# Nanobody design against a ubiquitin-like domain-containing protein from Cucumis

Target, ubiquitin-like domain-containing protein: MFVRTFAGETFNLEIEPTATIVDVKDQIEDLNGVASYSQRLIFGRKTVEDDKTLEHYQIKNDSTLYLIFRAHGGF

Starting nanobody, numbered straight along the chain: QVQLQESGGGLVQAGGSLRLSCAASGNTFSNFILGWYRQAPGKEREFVAGIYGVLTELADSVKGRFTISRDNAKNTVYLQMNSLKPEDTAVYYCAAFDTEDHPDYWGQGTQVTVSS

Predicted starting complex, target first:
Amino acid sequence: MFVRTFAGETFNLEIEPTATIVDVKDQIEDLNGVASYSQRLIFGRKTVEDDKTLEHYQIKNDSTLYLIFRAHGGF
Amino acid sequence: QVQLQESGGGLVQAGGSLRLSCAASGNTFSNFILGWYRQAPGKEREFVAGIYGVLTELADSVKGRFTISRDNAKNTVYLQMNSLKPEDTAVYYCAAFDTEDHPDYWGQGTQVTVSS
């Protein structure tokens, strides 16, 4: 699956269909250092929920998700 | 199909303000990721600001100076640019991205020139 940022960066994740959204966010954190709790992933006009699987949203290998994170530093 | 038209560009002195508008025709913006990008001469196009629903993101270089907003009734997205600097001089582009594998849509651009 592909993840696209506002900055136009696109990267590929290879993840099993049974993986959860939190699993995806954890892999993104491993790649770019952005904390998983600050990530918002969008697919099919929805912000996808952490405890759902990729299968739940019908996210496939050629699907593109959009990554949005908090624009401000800190909490 | 979506057509995007930017407006509100022009010449402004450093420290001044401008408000850019991007109007859509053909479809509503409500389901699109919307953004502003800019390209200065001799540089690559760079992200400025984005909005999706209530979620917003600003490039670090414009945080605290620029604000992005939308008016769904008018199918319009705005970029409020305050405390403008000469380094903000660029062509500003509006873009719309559909997460359902539709083509990306881009406006023609509007020139913003900030004099010192």
């Amino acid at each position: 699956m592909f993840v696209r940022t506002f900055a136009g960066e696109t990267f590929n994740l290879e993840i099993e269909p049974t993986a959860t959204i939190v699993d995806v966010k954890d892999q993104i954190e491993d790649l770019n250092g952005v904390a998983s709790y600050s990530q918002r992933l969008i697919f099919g006009r929805k912000t996808v929920e952490d405890d759902k699987t990729l299968e739940h949203y019908q996210i496939k290998n050629d699907s593109t998700l959009y990554l949005i994170f908090r624009a401000h530093g800190g909490f | 199909q979506v057509q995007l038209q930017e407006s509100g560009g022009g010449l402004v002195q450093a420290g001044g303000s401008l408000r850019l508008s991007c109007a859509a025709s053909g479809n509503t913006f409500s389901n699109f990721i919307l953004g502003w990008y800019r390209q200065a001469p001799g540089k690559e196009r760079e992200f400025v600001a984005g909005i999706y629903g209530v979620l917003t993101e600003l490039a670090d270089s414009v945080k605290g100076r620029f604000t992005i907003s939308r008016d769904n009734a008018k199918n319009t997205v705005y970029l409020q640019m305050n405390s403008l600097k000469p380094e903000d001089t660029a062509v500003y582009y509006c873009a719309a991205f559909d997460t359902e594998d539709h083509p990306d849509y881009w406006g023609q651009g509007t020139q913003v020139t900030v004099s010192s």

Everything here is computed: the structures are models, and each verdict on binding rests on a model's score for the interface, not on a laboratory measurement.

## CDR2 and CDR3

Round 1 combines two CDR2 mutations, Y52N and T56Y. The pair is predicted to be damaging, so the starting sequence remains the best design so far. Y52N swaps an aromatic ring for a small polar amide, while T56Y does roughly the reverse, putting a large ring where a small hydroxyl side chain was. The model cannot place either version on the target with any certainty, so there are no contacts to explain the drop.

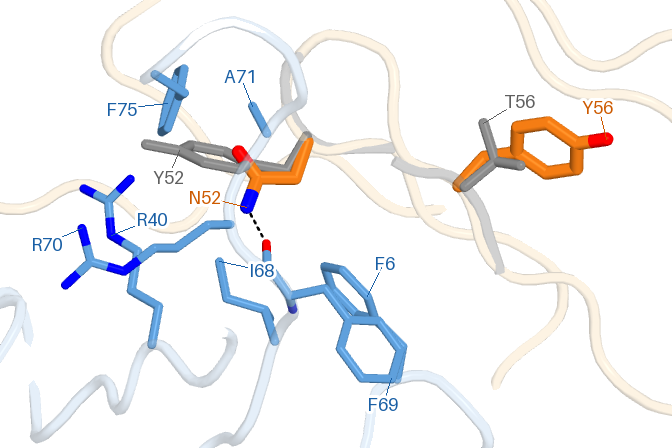
Close-up of the binder's Y52N and T56Y near target residues F6, R40, I68, F69, R70, A71 and F75, with old side chains gray, new ones orange, target residues blue, and the old binder laid onto the new pose. Here and below, any dashes link polar atoms that lie close in one sampled model; the text goes by what most predictions agree on, which may be fewer bonds.

Round 2 moves to CDR3 with F97E and E100D. This is a poorer predicted binder than the starting sequence, and neither mutation is kept. F97E replaces a greasy ring with a negative charge; E100D keeps the charge but shortens the side chain by one carbon. The docking is again too uncertain to say which change matters.

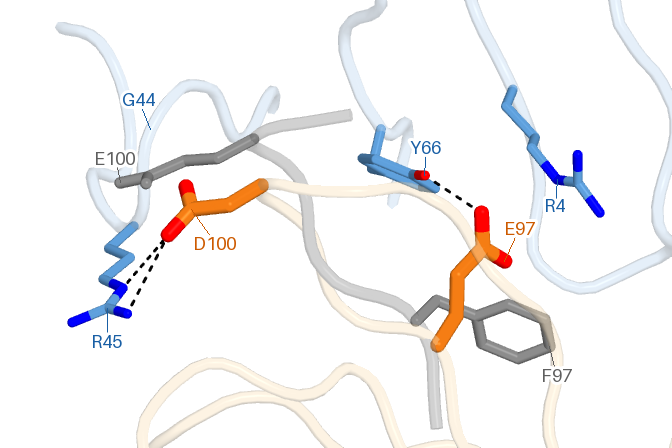
Close-up of the binder's F97E and E100D near target residues R4, G44, R45 and Y66.

Round 3 brings together I51F and L55F in CDR2 and D98E in CDR3. The trio is predicted to be damaging, and the starting sequence stands. Two aliphatic side chains become bulkier aromatic ones, and an aspartate becomes a longer acid of the same charge. Without a trustworthy pose before or after, the result cannot be assigned to the added bulk or to the longer acid.

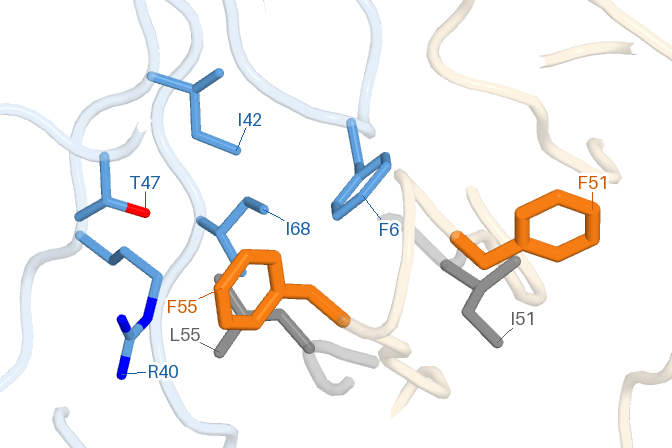
Close-up of the binder's L55F and I51F near target residues F6, R40, I42, T47 and I68.

Round 4 pairs E57D in CDR2 with E100P in CDR3, and it too is a poorer predicted binder. Nothing is carried forward. E57D keeps the negative charge on a shorter side chain. E100P removes a charge and adds a proline, which stiffens the backbone. Either could matter, but the modelled complex is not settled enough to show how.

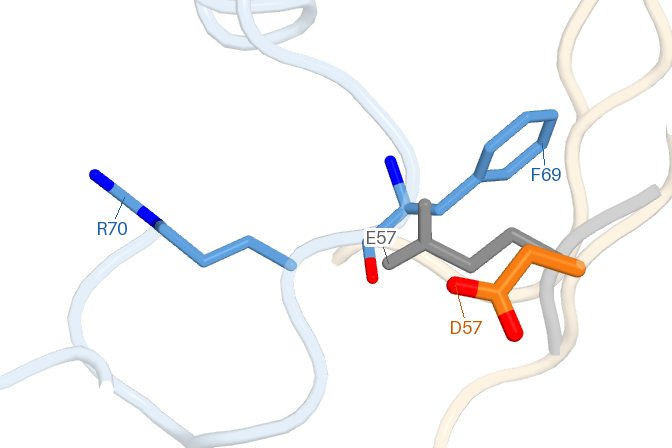
Close-up of the binder's E57D near target residues F69 and R70, with the old binder laid onto the new pose.

## CDR1 alongside CDR2 and CDR3

Round 5 changes one residue in each loop: I33T in CDR1, L58M in CDR2 and F97V in CDR3. The combination is predicted to be damaging, and the starting sequence is still the best design so far. I33T makes an oily side chain partly polar, L58M exchanges one flexible hydrophobic residue for another, and F97V trims a ring to a small branched side chain. No reliable contacts are available to separate the three.

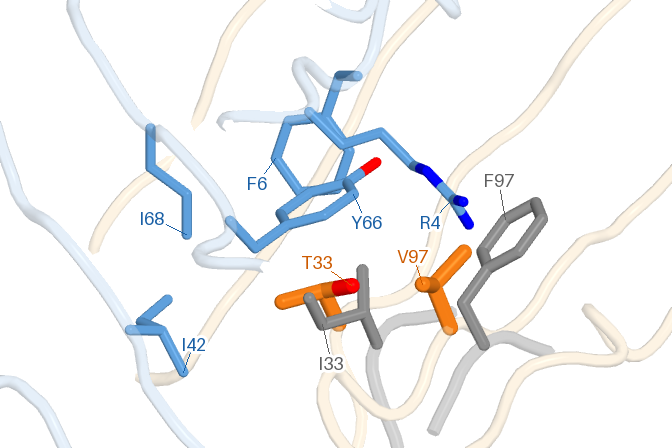
Close-up of the binder's I33T and F97V near target residues R4, F6, I42, Y66 and I68.

Round 6 tests Y52F and L55I in CDR2 with F97R in CDR3. The result is a poorer predicted binder, and all three mutations are dropped. Y52F removes only a hydroxyl, and L55I only moves a branch point. F97R is the most drastic swap, from a neutral ring to a long positive chain. That makes it a natural suspect, but with no dependable pose it remains only a suspect.

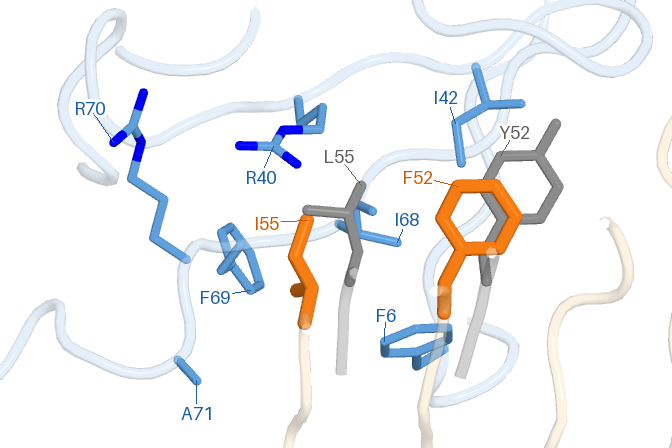
Close-up of the binder's Y52F and L55I near target residues F6, R40, I42, I68, F69, R70 and A71.

Round 7 combines N31D in CDR1, L58G in CDR2 and E100A in CDR3. Together they are predicted to be advantageous, and all three are carried forward in the new best design so far. A confident pose now appears. In it, the binder's D31 and A100 both sit against the target's R45, while G58 only grazes the target's F75. The acid at 31 probably suits the positively charged R45, but the three mutations arrive together and none can claim the gain alone.

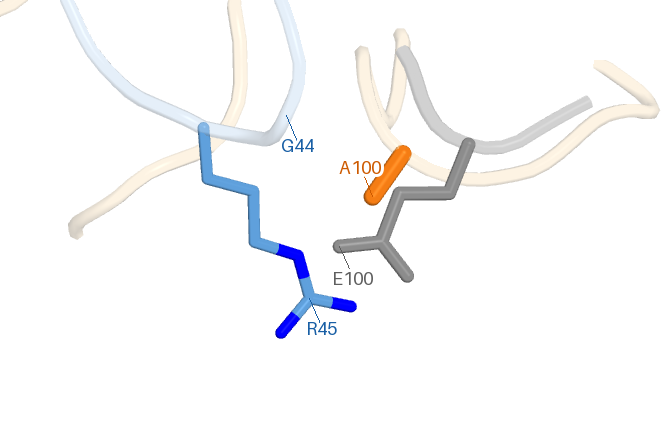
Close-up of the binder's E100A near target residues G44 and R45.

Round 8 introduces I33F in CDR1, I51V and E57F in CDR2, and F97D in CDR3. The set is predicted to be strongly damaging, and the round 7 design is kept. Before the change, I33 packs against the target's F6 and Y66, I51 lightly touches F6, E57 lies along F6 and F69, and F97 rests on R4. Afterwards the model no longer finds a pose it trusts. An aspartate near R4 might look attractive on charge alone, so the loss is not simply a matter of charge, and the contacts do not single out a culprit.

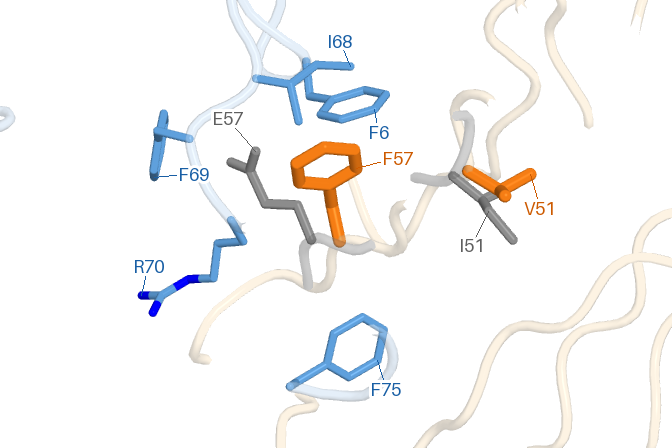
Close-up of the binder's E57F and I51V near target residues F6, I68, F69, R70 and F75, with the variant laid onto the earlier design's pose.

## CDR1 near the target's F6

Round 9 makes two conservative swaps in CDR1, I33L and L34V. They are predicted to be highly advantageous, and both join the best design so far. I33 touches the target's F6 and Y66; L33 keeps those and adds I42 and I68. V34 makes the same slight contact with F6 as L34 did, and the framework residue Y37 now packs against F6 as well. Leucine branches one carbon further out than isoleucine, which may help it reach this hydrophobic surface. The share owed to L34V is unknown.

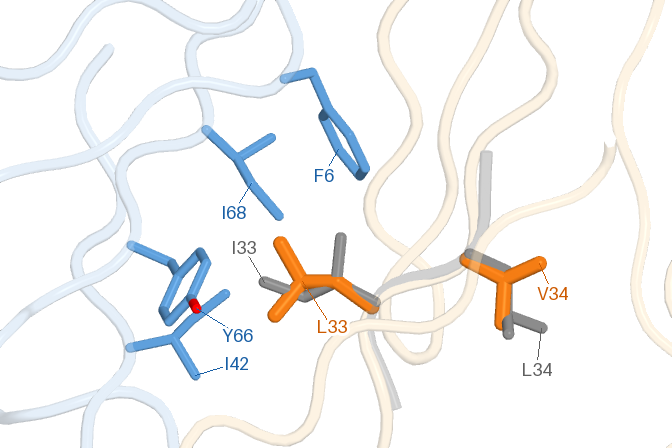
Close-up of the binder's I33L and L34V near target residues F6, I42, Y66 and I68.

## CDR2 across the target's sheet

Round 10 tests Y52D and L55H in CDR2 with A100V in CDR3. This is a far poorer predicted binder, and the round 9 design stays in place. Y52 packs on the target's I42 and I68, and its side chain hydrogen-bonds to the backbone of R45 and K46. D52 still touches I42 and I68 and gains a salt bridge with R40, but those backbone hydrogen bonds disappear. H55 adds a hydrogen bond to R40, V100 spreads over G44 and R45, and F97 loses its packing on Y66. A likely reason is that a charged aspartate is poorly suited to lying against oily I42 and I68, even with an arginine in reach.

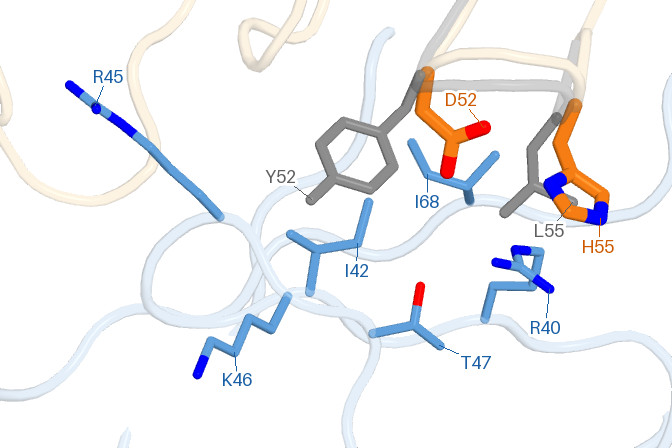
Close-up of the binder's Y52D and L55H near target residues R40, I42, R45, K46, T47 and I68.

Round 11 keeps to CDR2 with Y52Q and E57F. The pair is predicted to be severely damaging, and neither mutation is retained. In the best design so far, Y52 covers I42 and I68 and bonds to the backbone of R45 and K46, while E57 packs on F6 and F69 and hydrogen-bonds to the backbone of F69 through its side chain. With both replaced, the confident pose is gone. Phenylalanine cannot make the hydrogen bond that E57 makes, which may contribute, though Y52Q also takes away an aromatic ring.

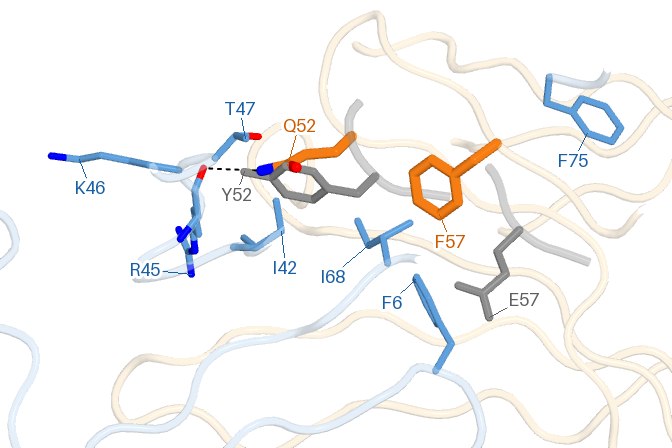
Close-up of the binder's Y52Q and E57F near target residues F6, I42, R45, K46, T47, I68 and F75.

Round 12 spreads four mutations over the loops: F32D in CDR1, G50I and T56F in CDR2, and D98E in CDR3. The outcome is a far poorer predicted binder, so the round 9 design remains. This happens despite a good many new contacts. D32 forms a salt bridge with the target's R45, I50 packs on F6, and F56 covers A71, G74 and F75. E98 keeps the salt bridge D98 had with R45 and adds a hydrogen bond from its own backbone. Elsewhere L55 gains R70, and A100 gains Y66 and a backbone hydrogen bond with G44. Against that, D31 leaves R45, and L33 leaves Y66 and I68. The added bulk at 50 and 56 may cost L33 its place, but the contacts alone do not settle it.

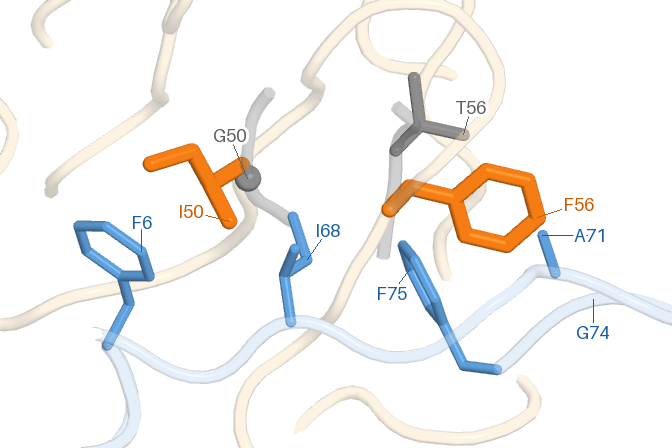
Close-up of the binder's T56F and G50I near target residues F6, I68, A71, G74 and F75.

Round 13 joins G35Y in CDR1 to E57L and G58V in CDR2. It is predicted to be strongly damaging, and none of it is kept. G35 and G58 make only slight contact, with the target's F6 and F75 respectively, whereas E57 both packs on F6 and F69 and bonds to the F69 backbone. The variant has no dependable pose. Leucine is greasy enough for the two phenylalanines but cannot hydrogen-bond through its side chain, a plausible part of the loss alongside two glycines made larger.

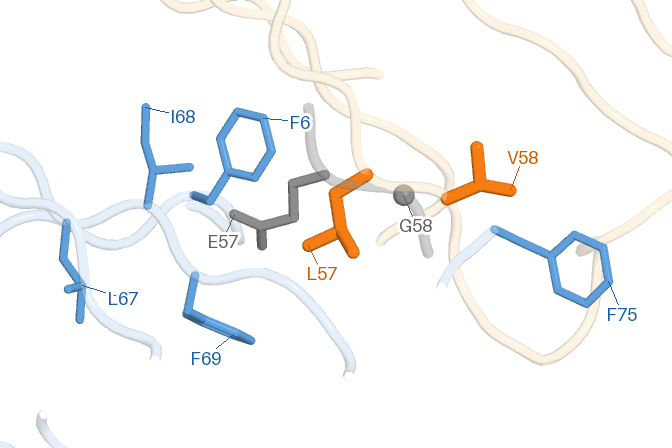
Close-up of the binder's E57L and G58V near target residues F6, L67, I68, F69 and F75.

## CDR2 and CDR3 around the target's R45 and Y66

Round 14 combines Y52F in CDR2 with F97V and D104E in CDR3. Together they are predicted to be advantageous, and all three enter the best design so far. F52 gives up the tyrosine's hydrogen bonds to the backbone of R45 and K46, yet packs on I42, R45, K46 and T47. V97 keeps the contact with Y66, E104 keeps the salt bridge with R4, and H102 now packs on Y66 and hydrogen-bonds to it. There are costs: L33 loses I42 and I68, and Y37 loses F6. Phenylalanine keeps the ring that suits I42, which probably helps position 52 do without its hydroxyl. Y52F and F97V each appeared in a losing set before a confident pose existed, so their value seems to depend on the company they keep.

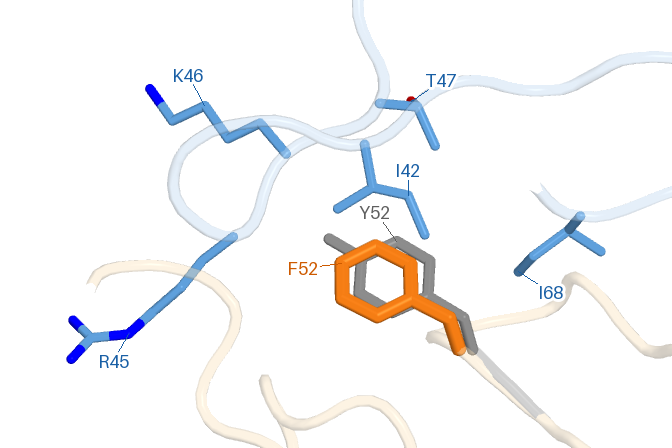
Close-up of the binder's Y52F near target residues I42, R45, K46, T47 and I68.

## CDR1 position 35 and its neighbors

Round 15 tests G35H in CDR1 with L55G and E57P in CDR2. This is a far poorer predicted binder, and the round 14 design stays. L55 packs on the target's R40 and I68; G55 touches nothing steadily. P57 has only faint contact with R40, F69 and A71, in place of the firm packing and backbone hydrogen bond of E57. H35 grazes F6 much as G35 did. The whole pose shifts, with L33 regaining I68 and A49 losing F75. Glycine has no side chain to cover I68 and proline cannot replace the lost hydrogen bond, so both CDR2 changes probably weaken this side.

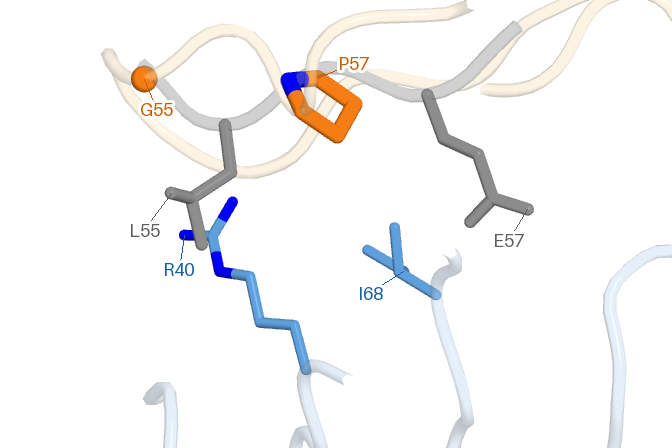
Close-up of the binder's E57P and L55G near target residues R40 and I68, with the old binder laid onto the new pose.

Round 16 pairs G35V in CDR1 with F52I in CDR2. The two are predicted to be severely damaging, and the best design so far is unchanged. V35 packs more fully on F6, but I52 holds only I42 and R45, losing K46 and T47. The binder also moves: D31 gains a salt bridge with R45, Y37 gains F6 and E57 gains R70, while L33 loses Y66, L55 loses I68 and E57 loses F6. Isoleucine lacks the broad ring of phenylalanine, which may be why it covers less of the target here.

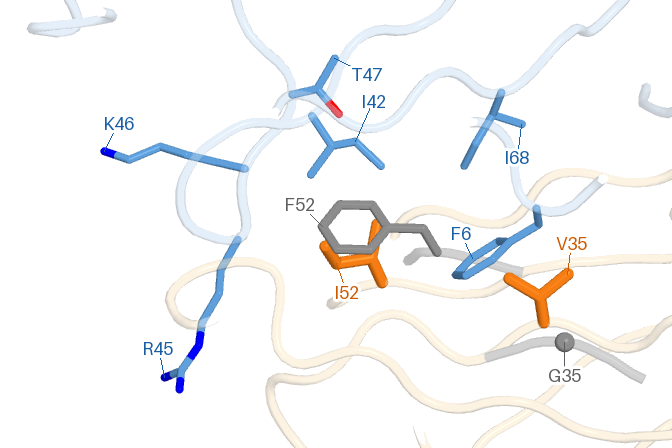
Close-up of the binder's F52I and G35V near target residues F6, I42, R45, K46, T47 and I68.

Round 17 brings in G35S in CDR1, I51Y in CDR2 and A100N in CDR3. The result is a far poorer predicted binder, and all three are discarded. The contacts hardly account for so large a drop. S35 touches F6 as lightly as G35, N100 still packs on R45, and Y37 even gains F6. The only listed loss is the slight contact between I51 and F6, which Y51 does not make. Tyrosine is much larger than isoleucine and may fit poorly at 51, but that is a guess.

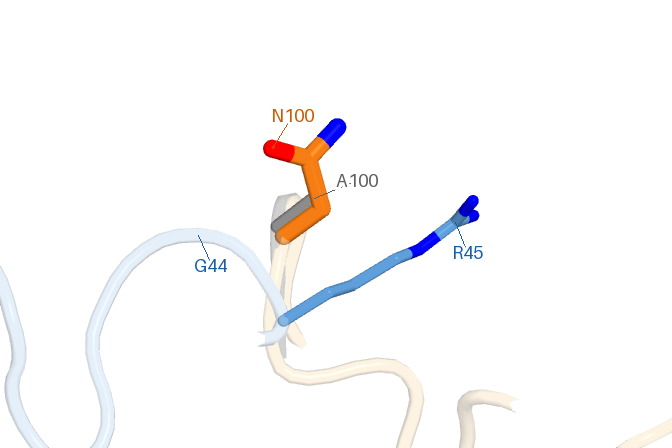
Close-up of the binder's A100N near target residues G44 and R45.

## The outer ends of CDR1 and CDR3, with position 57

Round 18 combines F32W in CDR1, E57Q in CDR2, and H102N and P103A in CDR3. The set is predicted to be advantageous, and all four are carried forward. Q57 keeps everything E57 had: packing on the target's F6 and F69, and the side-chain hydrogen bond to the F69 backbone. N102 keeps its hydrogen bond and packing with Y66 but gives up T64. W32 just reaches R45, position 103 makes no steady contact either way, and D31 regains a salt bridge with R45. Glutamine may suit position 57 because it can still hydrogen-bond without placing a full charge beside two phenylalanines, though the other three mutations share the credit.

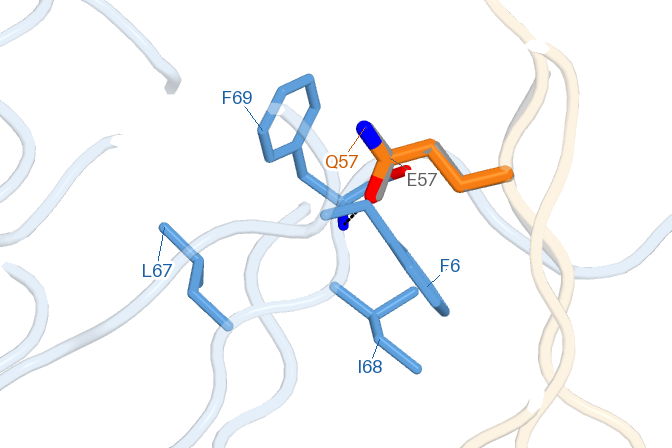
Close-up of the binder's E57Q near target residues F6, L67, I68 and F69.

## The assembled interface

The round 18 design is the best overall, a far better predicted binder than the starting sequence, and its modelled interface is confident.

Final design: QVQLQESGGGLVQAGGSLRLSCAASGNTFSDWLVGWYRQAPGKEREFVAGIFGVLTQGADSVKGRFTISRDNAKNTVYLQMNSLKPEDTAVYYCAAVDTADNAEYWGQGTQVTVSS

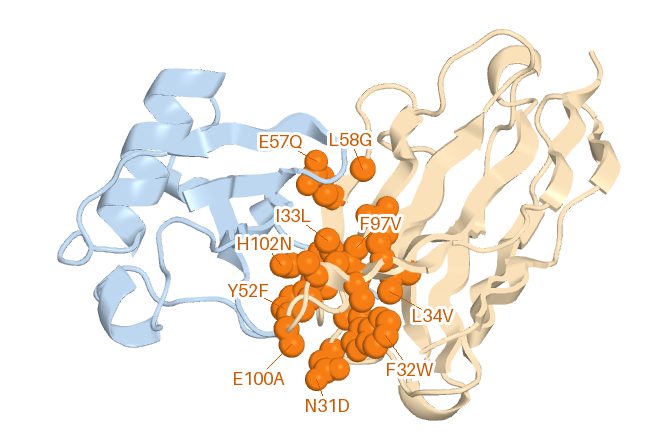
The whole final complex, with the target pale blue, the binder pale orange, and the side chains that differ from the start shown as orange spheres.

## What this target wants from a binder

The predictions favor a hydrophobic center with polar and charged contacts around it. At position 33, leucine on the target's F6 and Y66 is preferred; threonine and phenylalanine both appear only in losing sets. Position 52 favors an aromatic ring over I42, R45, K46 and I68. Phenylalanine sits there in the final design, while aspartate, glutamine and isoleucine all come with large predicted losses. Leucine at 55, against R40 and I68, is never successfully replaced.

Position 57 needs a side chain that can lie on F6 and F69 and still hydrogen-bond to the F69 backbone. Glutamate and glutamine do this; phenylalanine, leucine and proline sit in strongly losing sets. T56 adds a side-chain hydrogen bond to the backbone of G73, and larger rings there do not pay off.

Acids suit the target's arginines when well placed: D31 and D98 pair with R45, and E104 with R4. More acid is not automatically better, since F32D gains a salt bridge within a strongly losing set. In CDR3, V97 and N102 serve Y66, and a small alanine at 100 sits well against R45.

The main things to avoid are bulk at G35, where tyrosine, histidine, valine and serine all appear in strongly losing sets, and charge or lost ring area at position 52. Nearly every mutation was tested in company, so these are preferences of the predictions, not proven effects of single residues.